The binder covers a stretch of a YqcC-like domain-containing protein from Gammaproteobacteria where loops run between helices. This surface mixes prolines and aromatic rings with polar side chains and exposed backbone.

Target sequence: MTSHEALMEALERLVATLRSVDMWRVEEPPAAAFDSQQPFCVDTMELPQWLRYVFVARLETLAETEAPLPATCSVAPAIDTWLKEASPSVRRVVTEAVAEVDRIVTEA

The starting design is a minibinder of 89 residues: NLLSKLTLYINEEMTFFMGDIIADMKEKGKDEITEEEKKKFAKEFEEEFAEKYGLDEDDEDYKEIKKEIYNYMKLHVEFAEELIKKLNQ

The predicted pose of the binder on its target:
């Protein structure tokens, strides 16, 4: 299995996880929101929007086109910290799904 | 033109690097990053970024890319510090 195939499978699991915790069905941000110069586009987006329309969307495109993957992917620790106020189960399952994606991209 | 494209990538790829900063802070039990640590993270990112895009110090755009990396690192460190401080509340 190629790294891009493994990445696509991990992204599918992340999407399923986000759906299961009601974090997937979110409105696409306006086009200008994607021009943010802030980490996670925090000035223009909510976390679920960033996960869907930046993180998953970019990595799905790279996986589908077999394009070069990012040199480093280490997003899960930030997600874990960001979700400290979420229920423990939501925090855990989302962080674990993102960590799987991180691992595949980093080891690719 | 290449410089413009690479500048756009710095913010996104540095966000993907953010977890390394957060994990280091949690491991050391700290909620602030020193200037020396910030420079270390910026240098670590710079080396990976330059390798990925085939840049070296002889490239005339390299100095501008280094400046942008440091500027974005300042913003990312500030965000990481905010997240960790909320965790410690």
């Amino acid at each position: 299995m190629t790294s891009h195939e493994a990445l696509m499978e991990a992204l599918e699991r992340l999407v399923a996880t986000l759906r299961s915790v009601d974090m997937w069905r979110v409105e696409e941000p306006p086009a200008a929101a994607f021009d943010s110069q802030q980490p996670f586009c925090v000035d223009t987006m909510e976390l679920p929007q960033w996960l869907r329309y930046v993180f998953v969307a970019r990595l799905e495109t790279l996986a589908e086109t077999e394009a070069p993957l990012p040199a480093t992917c280490s997003v899960a620790p930030a997600i874990d910290t960001w979700l400290k106020e979420a229920s423990p189960s939501v925090r855990r399952v989302v962080t674990e799904a993102v960590a799987e994606v991180d691992r595949i991209v980093t080891e690719a | 033109n290449l410089l413009s494209k690479l500048t756009l990538y710095i913010n996104e790829e540095m966000t993907f690097f953010m977890g390394d900063i957060i994990a280091d802070m949690k491991e050391k039990g700290k909620d602030e990053i020193t200037e020396e640590e910030k420079k270390k993270f910026a240098k670590e990112f710079e080396e990976e970024f330059a390798e990925k895009y085939g840049l070296d110090e002889d490239d005339e755009d390299y100095k501008e890319i280094k400046k942008e990396i440091y500027n974005y690192m300042k913003l990312h460190v500030e965000f990481a510090e905010e997240l960790i401080k909320k965790l410690n509340q």

Nothing here is measured; all structures and outcomes are computed. Each mutant is made from the current lead, the best design so far, and compared with it. Replacements are always in the binder.

## Mutant 1

On the binder's first helix, Glu12 forms a salt bridge with target Arg58, and Met18 rests against target Phe40. Does Glu12Asp/Met18Trp bind more tightly or more loosely?

Prediction: More loosely, with no reliable placement on the target. The shorter aspartate may fall short of Arg58, or tryptophan may crowd Phe40.

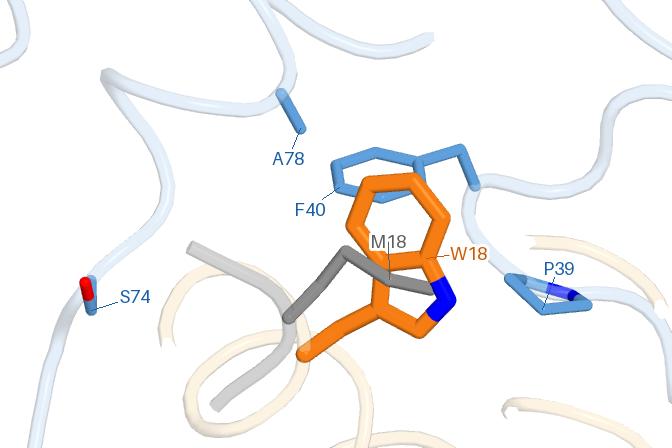
Met18Trp near target Pro39, Phe40 and Ala78, with the old side chain gray, the new one orange and target residues blue. Throughout, dashed lines are the polar contacts of just the one model drawn; the text counts only contacts that most of the models share.

## Mutant 2

Binder Phe16, also on the first helix, nestles among target Trp50, Phe55, Pro70, Cys73 and Val75, while Glu12 pairs with target Arg58. Does Glu12Gln/Phe16Asp reduce affinity?

Prediction: Yes, sharply, and the docking is uncertain. Glutamine cannot form the salt bridge, and aspartate would put a charge in a greasy pocket. Either could be responsible.

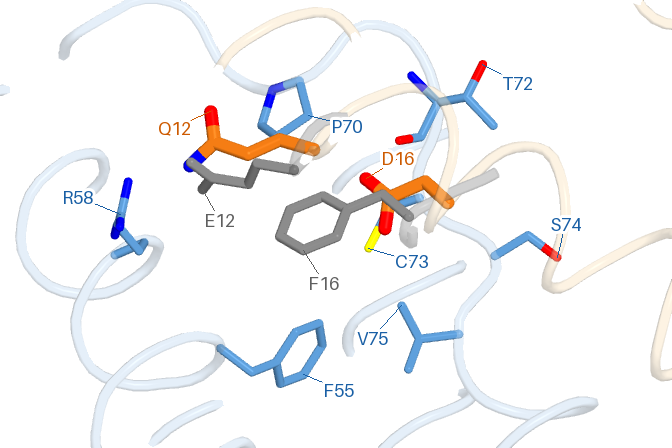
Glu12Gln/Phe16Asp overlaid on the lead's pose, near target Phe55, Arg58 and Pro70.

## Mutant 3

Binder Thr15 lies against target Phe40 and Trp50. Would Thr15Val bind any differently?

Prediction: Yes, far more weakly, with no trustworthy pose. Valine keeps threonine's shape but lacks its hydroxyl, which suggests a polar group matters here, although Thr15 shows no hydrogen bond to the target.

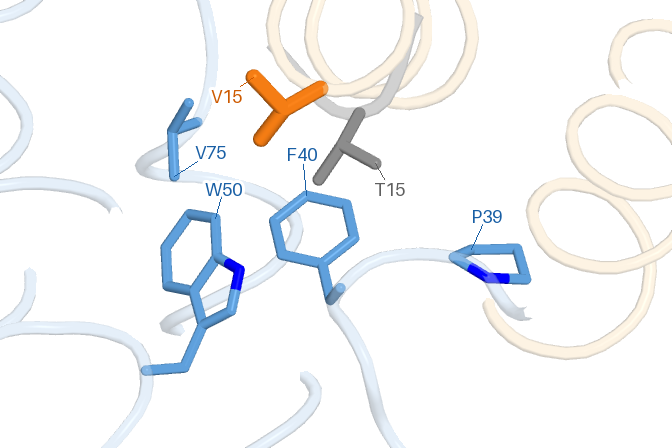
Thr15Val near target Phe40 and Trp50.

## Mutant 4

On the binder's third helix, His76 touches target Pro39; Phe79 covers target Pro39, Phe40, Val42 and Trp82; and Leu83 meets target Ala78, Thr81 and Trp82. Binder Met18 adjoins target Phe40. Does Met18Thr/His76Tyr/Phe79Met/Leu83Arg make a better or a worse binder?

Prediction: A much worse one, whose position is unresolved. Losing a ring and adding a charge could both disrupt this largely nonpolar patch, but the replacements cannot be judged separately.

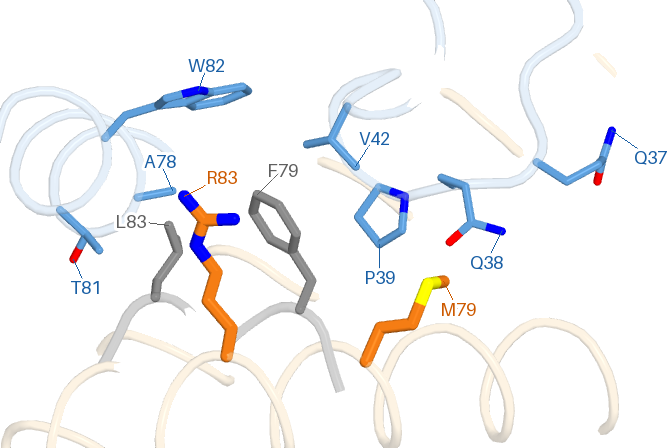
Phe79Met/Leu83Arg near target Pro39, Val42 and Trp82.

## Mutant 5

Binder Thr15, Phe16 and Phe79 lie against the target's aromatic residues, and Lys86 hydrogen-bonds through its backbone to target Lys84. Suppose Thr15Val/Phe16Asp/Phe79Met/Lys86Tyr were present: would binding be poorer?

Prediction: Yes, far poorer, with no dependable pose. Thr15Val has a similar effect alone, so this says little about its companions.

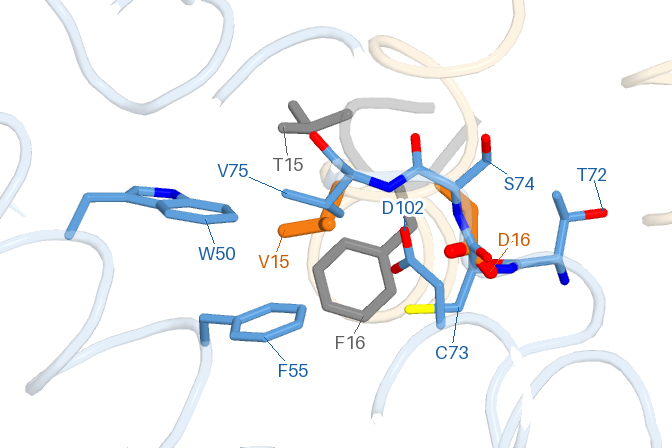
Thr15Val/Phe16Asp overlaid on the lead's pose, near target Trp50, Phe55 and Val75.

## Mutant 6

Binder Phe16 fills the pocket by target Phe55, while Ile84 only grazes target Thr81. Is Phe16Tyr/Ile84Leu worth making?

Prediction: Not for binding, which stays about the same. Tyrosine keeps the ring's contacts and the backbone hydrogen bond to target Ser74, and leucine remains peripheral. Binder Glu48 loses its hydrogen bond to target Thr72, and binder Leu83 its packing against target Trp82. The lead is unchanged.

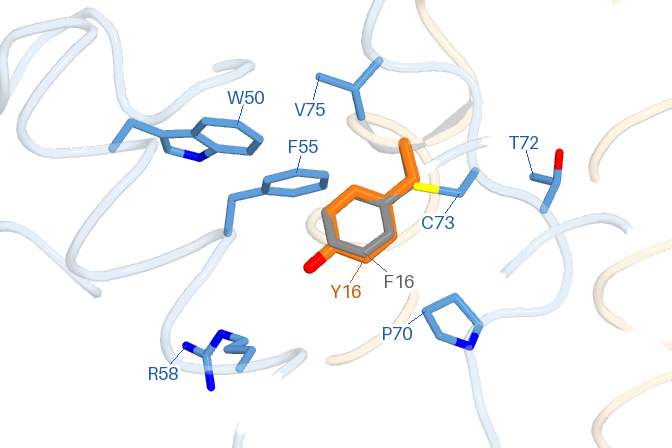
Phe16Tyr near target Trp50, Phe55 and Pro70.

## Mutant 7

Binder Tyr72 leans on target Gln37, Lys86 and Leu87 meet target Lys84, and Phe16 occupies its pocket. Is Phe16Asp/Tyr72Trp/Lys86Asp/Leu87Phe tighter or looser?

Prediction: Much looser, and not placed with confidence. Burying Asp16 is a plausible cause, since every mutant carrying it fares badly, though none carries it alone.

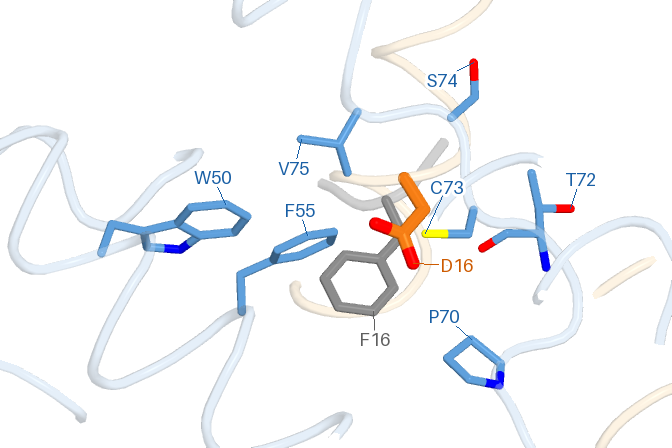
Phe16Asp overlaid on the lead's pose, near target Trp50, Phe55 and Val75.

## Mutant 8

Binder Leu83 sits against target Ala78, Thr81 and Trp82. Does Leu83Asp lower affinity?

Prediction: Yes, greatly, leaving the pose in doubt. A short, charged side chain probably cannot stand in for leucine against this mostly nonpolar surface.

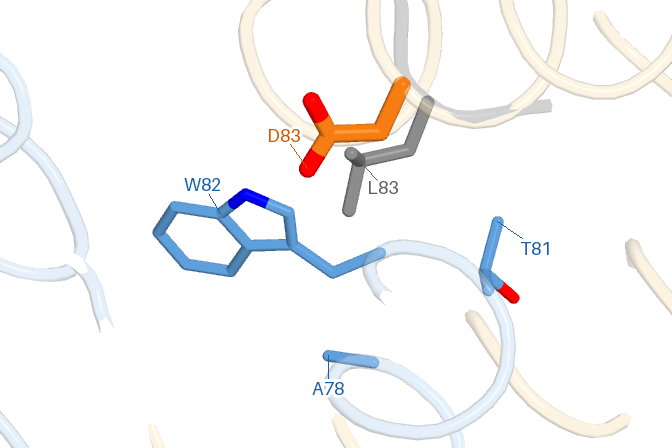
Leu83Asp overlaid on the lead's pose, near target Ala78, Thr81 and Trp82.

## Mutant 9

Binder Glu12 pairs with target Arg58, and Phe79 spans the patch between target Pro39 and Trp82. Would Glu12Tyr/Phe79Asn change binding?

Prediction: Yes, it weakens, and no convincing complex emerges. Removing the salt bridge, trading a broad ring for a small amide, or both may explain it.

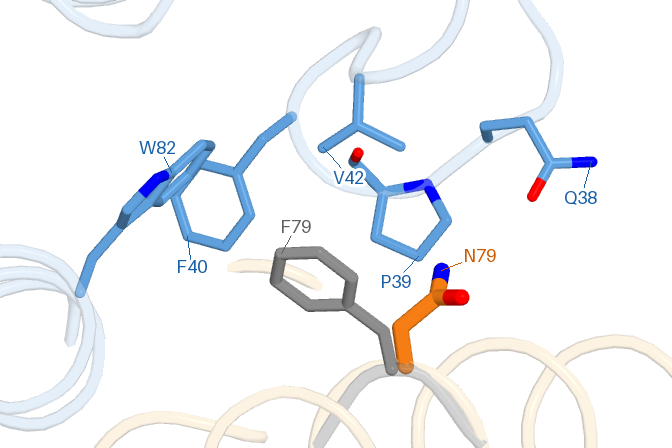
Phe79Asn overlaid on the lead's pose, near target Pro39, Phe40 and Trp82.

## Mutant 10

Binder Thr15 contacts target Phe40 and Trp50. Is Thr15Asn a better or a worse binder?

Prediction: A better one, and it becomes the current lead. Asparagine keeps both contacts and adds a hydrogen bond to the Phe40 backbone. Together with the valine result, this suggests the site rewards a polar group that can reach that backbone. Binder Leu75 also gains target Pro39, while Phe16 loses target Trp50, and Lys52 slips from target Leu69 and Ala71.

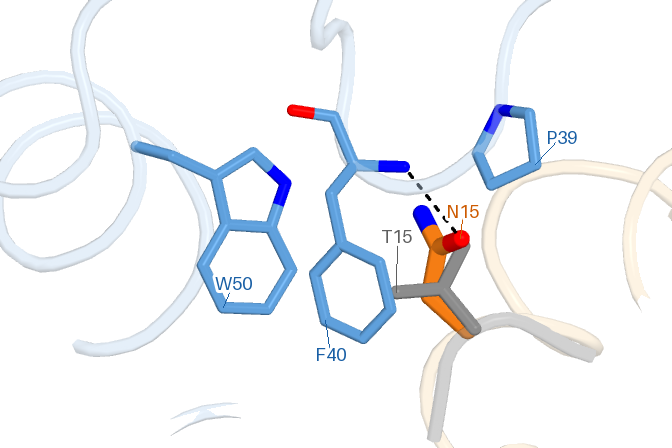
Thr15Asn near target Pro39, Phe40 and Trp50.

## Mutant 11

Binder Asn11 now hydrogen-bonds to the backbone of target Gln38, and Phe16 remains against target Phe55. Leu83 and Lys86 only brush the target, around Thr81 and Lys84. With Asn11Lys/Phe16Leu/Leu83Lys/Lys86Phe, would binding be poorer?

Prediction: Yes, much poorer, with an unreliable pose. Leucine may underfill the pocket, and Lys83 repeats the pattern of a charge at that position, but neither is isolated.

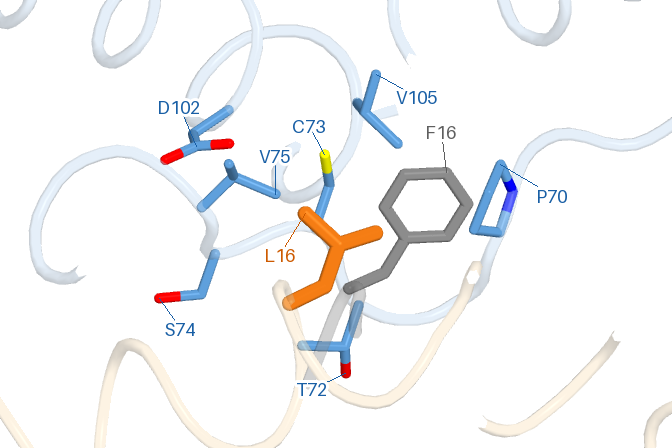
Phe16Leu overlaid on the lead's pose, near target Pro70, Cys73 and Val75.

## Mutant 12

Binder Leu75 rests on target Pro39, and Lys86 skims target Lys84. Is Leu75Met/Lys86Tyr worthwhile?

Prediction: Probably not, as binding falls. Both new side chains make only glancing contacts, and binder Tyr72 loses target Gln37. Flexible methionine may seat less well on the proline than a branched side chain, though Tyr86 could contribute.

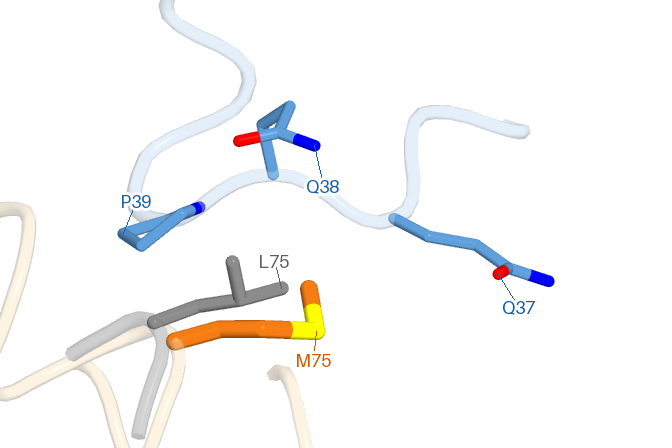
Leu75Met near target Gln37, Gln38 and Pro39.

## Mutant 13

Binder Phe16 touches target Phe55, Pro70, Cys73 and Val75. Does Phe16Tyr, alone on this lead, tighten or loosen binding?

Prediction: It tightens it, giving a new lead. The ring keeps these partners except Val75, and binder Met18 gains target Ala78. The hydroxyl shows no new hydrogen bond, so the contacts do not clearly explain the gain. The neutral result in mutant 6, with Thr15 and Leu84, suggests that context matters.

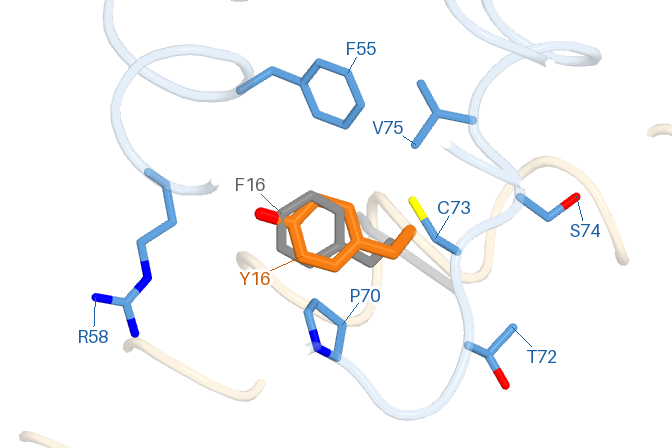
Phe16Tyr near target Phe55, Pro70 and Cys73.

## Mutant 14

In this lead, binder Asn11 hydrogen-bonds to the backbone of target Ser36, and Lys52, on the second helix, hardly reaches target Leu69 and Pro70. Does Asn11Ile/Lys52His reduce affinity?

Prediction: No, it raises it, and both replacements carry forward. Ile11 packs against target Gln37, while His52 hydrogen-bonds to the Leu69 backbone and lies on target Pro70 and Ala71. Binder Glu13 gains a salt bridge to target Arg58, and Leu8 reaches target Asp35. A closer fit to these loops may outweigh the loss of binder Asp20's hydrogen bonds to target Ser74 and Lys26's salt bridge to target Asp80.

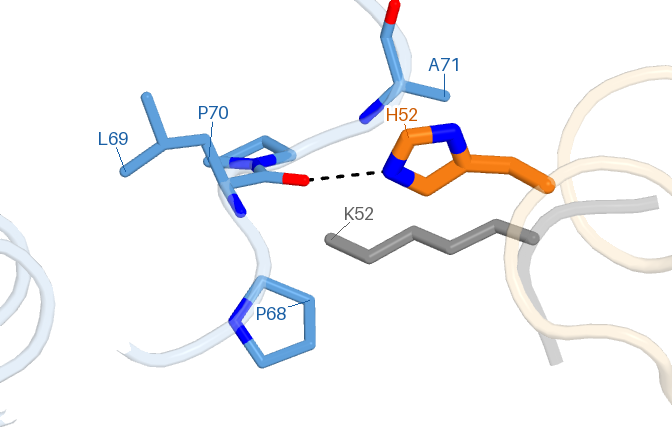
Lys52His near target Leu69, Pro70 and Ala71.

## Mutant 15

Binder Glu12 pairs with target Arg58, Met18 touches target Phe40 and Ala78, Ile22 covers target Pro77 and Ala78, and His52 holds the target's Leu69 backbone. Would Glu12Ile/Met18Leu/Ile22Phe/His52Met bind differently?

Prediction: Yes, far more weakly, with no secure placement. Ile12 and Met52 cannot make the polar bonds of the side chains they replace, and Phe22 may be too bulky. The blame cannot be divided.

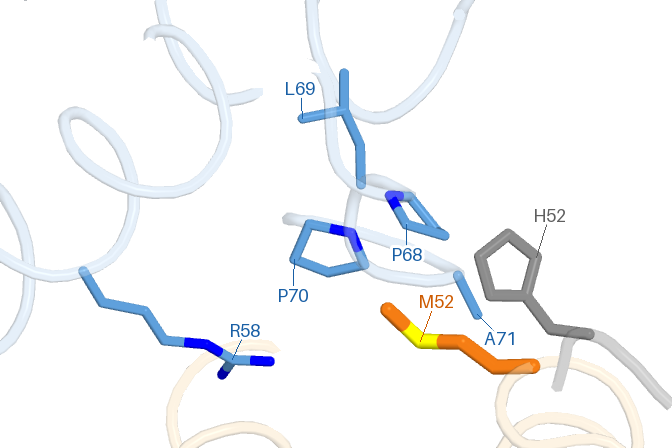
His52Met overlaid on the lead's pose, near target Leu69, Pro70 and Ala71.

## Mutant 16

Binder Ile22 lies across target Pro77 and Ala78. Does Ile22Val make a better or a worse binder?

Prediction: Neither; it is comparable, and the lead keeps isoleucine. The shorter valine retains Pro77 but loses Ala78, so that contact appears dispensable here.

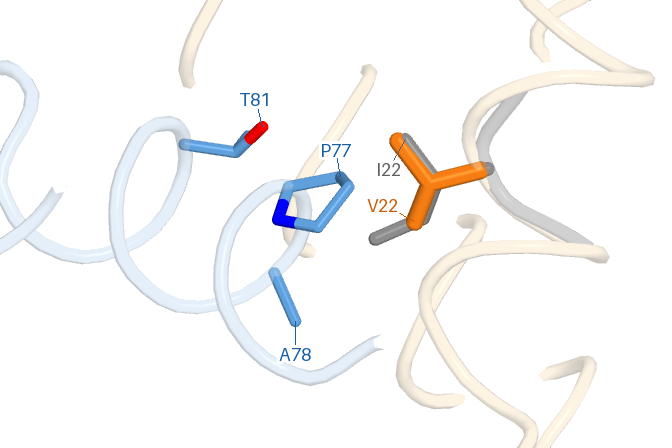
Ile22Val near target Pro77, Ala78 and Thr81.

## Mutant 17

Binder Asp20 grazes target Thr72 and Ser74, and Lys74 has no lasting target contact. Binder Leu75 rests on target Pro39, and Leu87 on target Thr81 and Lys84. Would Asp20Tyr/Lys74Gly/Leu75Ile/Leu87Ala be a poorer binder?

Prediction: No, a better one, and it takes the lead. Tyr20 packs against Thr72 and Ser74 and hydrogen-bonds to Thr72. Gly74 makes no steady contact, Ile75 keeps Pro39, and Ala87 stays against Lys84, adding a backbone hydrogen bond. Binder Lys26 regains its salt bridge to target Asp80, though near the like-charged target Arg91, while Asn15 trades target Trp50 for Pro39. Tyrosine's longer reach is a plausible contributor, but no replacement is tested alone.

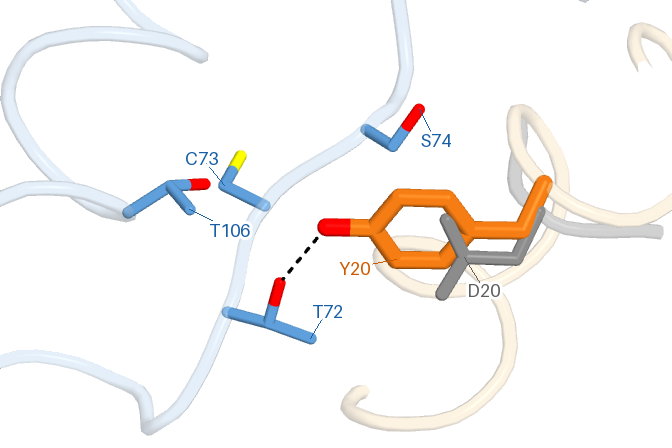
Asp20Tyr near target Thr72, Cys73 and Ser74.

## The resulting design

Mutant 17 is the best overall, with a confidently modelled interface and predicted binding far better than the starting design's. It carries Asn11Ile/Thr15Asn/Phe16Tyr/Asp20Tyr/Lys52His/Lys74Gly/Leu75Ile/Leu87Ala.

Final sequence: NLLSKLTLYIIEEMNYFMGYIIADMKEKGKDEITEEEKKKFAKEFEEEFAEHYGLDEDDEDYKEIKKEIYNYMGIHVEFAEELIKKANQ

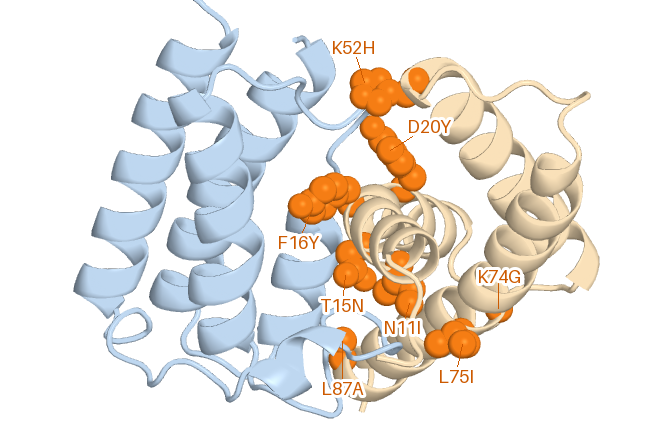
The final complex, with the target pale blue, the binder pale orange and side chains that differ from the start as orange spheres.

## What this target wants

On the binder's first helix, the predictions favor asparagine at 15, bonding to the target's Phe40 backbone, and an aromatic ring at 16, preferably tyrosine alongside Asn15, against target Phe55, Pro70 and Cys73. The backbones of binder residues 16 and 19 bond to target Ser74. Either isoleucine or valine at 22 covers target Pro77.

On the third helix, they favor Phe79 and Leu83 against the patch around target Trp82, and a branched nonpolar residue at 75 on target Pro39. Around this core they favor Glu12 facing target Arg58, Ile11 against target Gln37, and His52 and Tyr20 along the target's Leu69–Ser74 loop. Apart from Leu83, support for these choices comes from combined replacements.

The clearest things to avoid are valine at 15 and aspartate at 83, each predicted to be very damaging alone. Mutants that remove the ring at 16 or 79, or replace Glu12, are also consistently predicted to bind worse, though always with other changes present.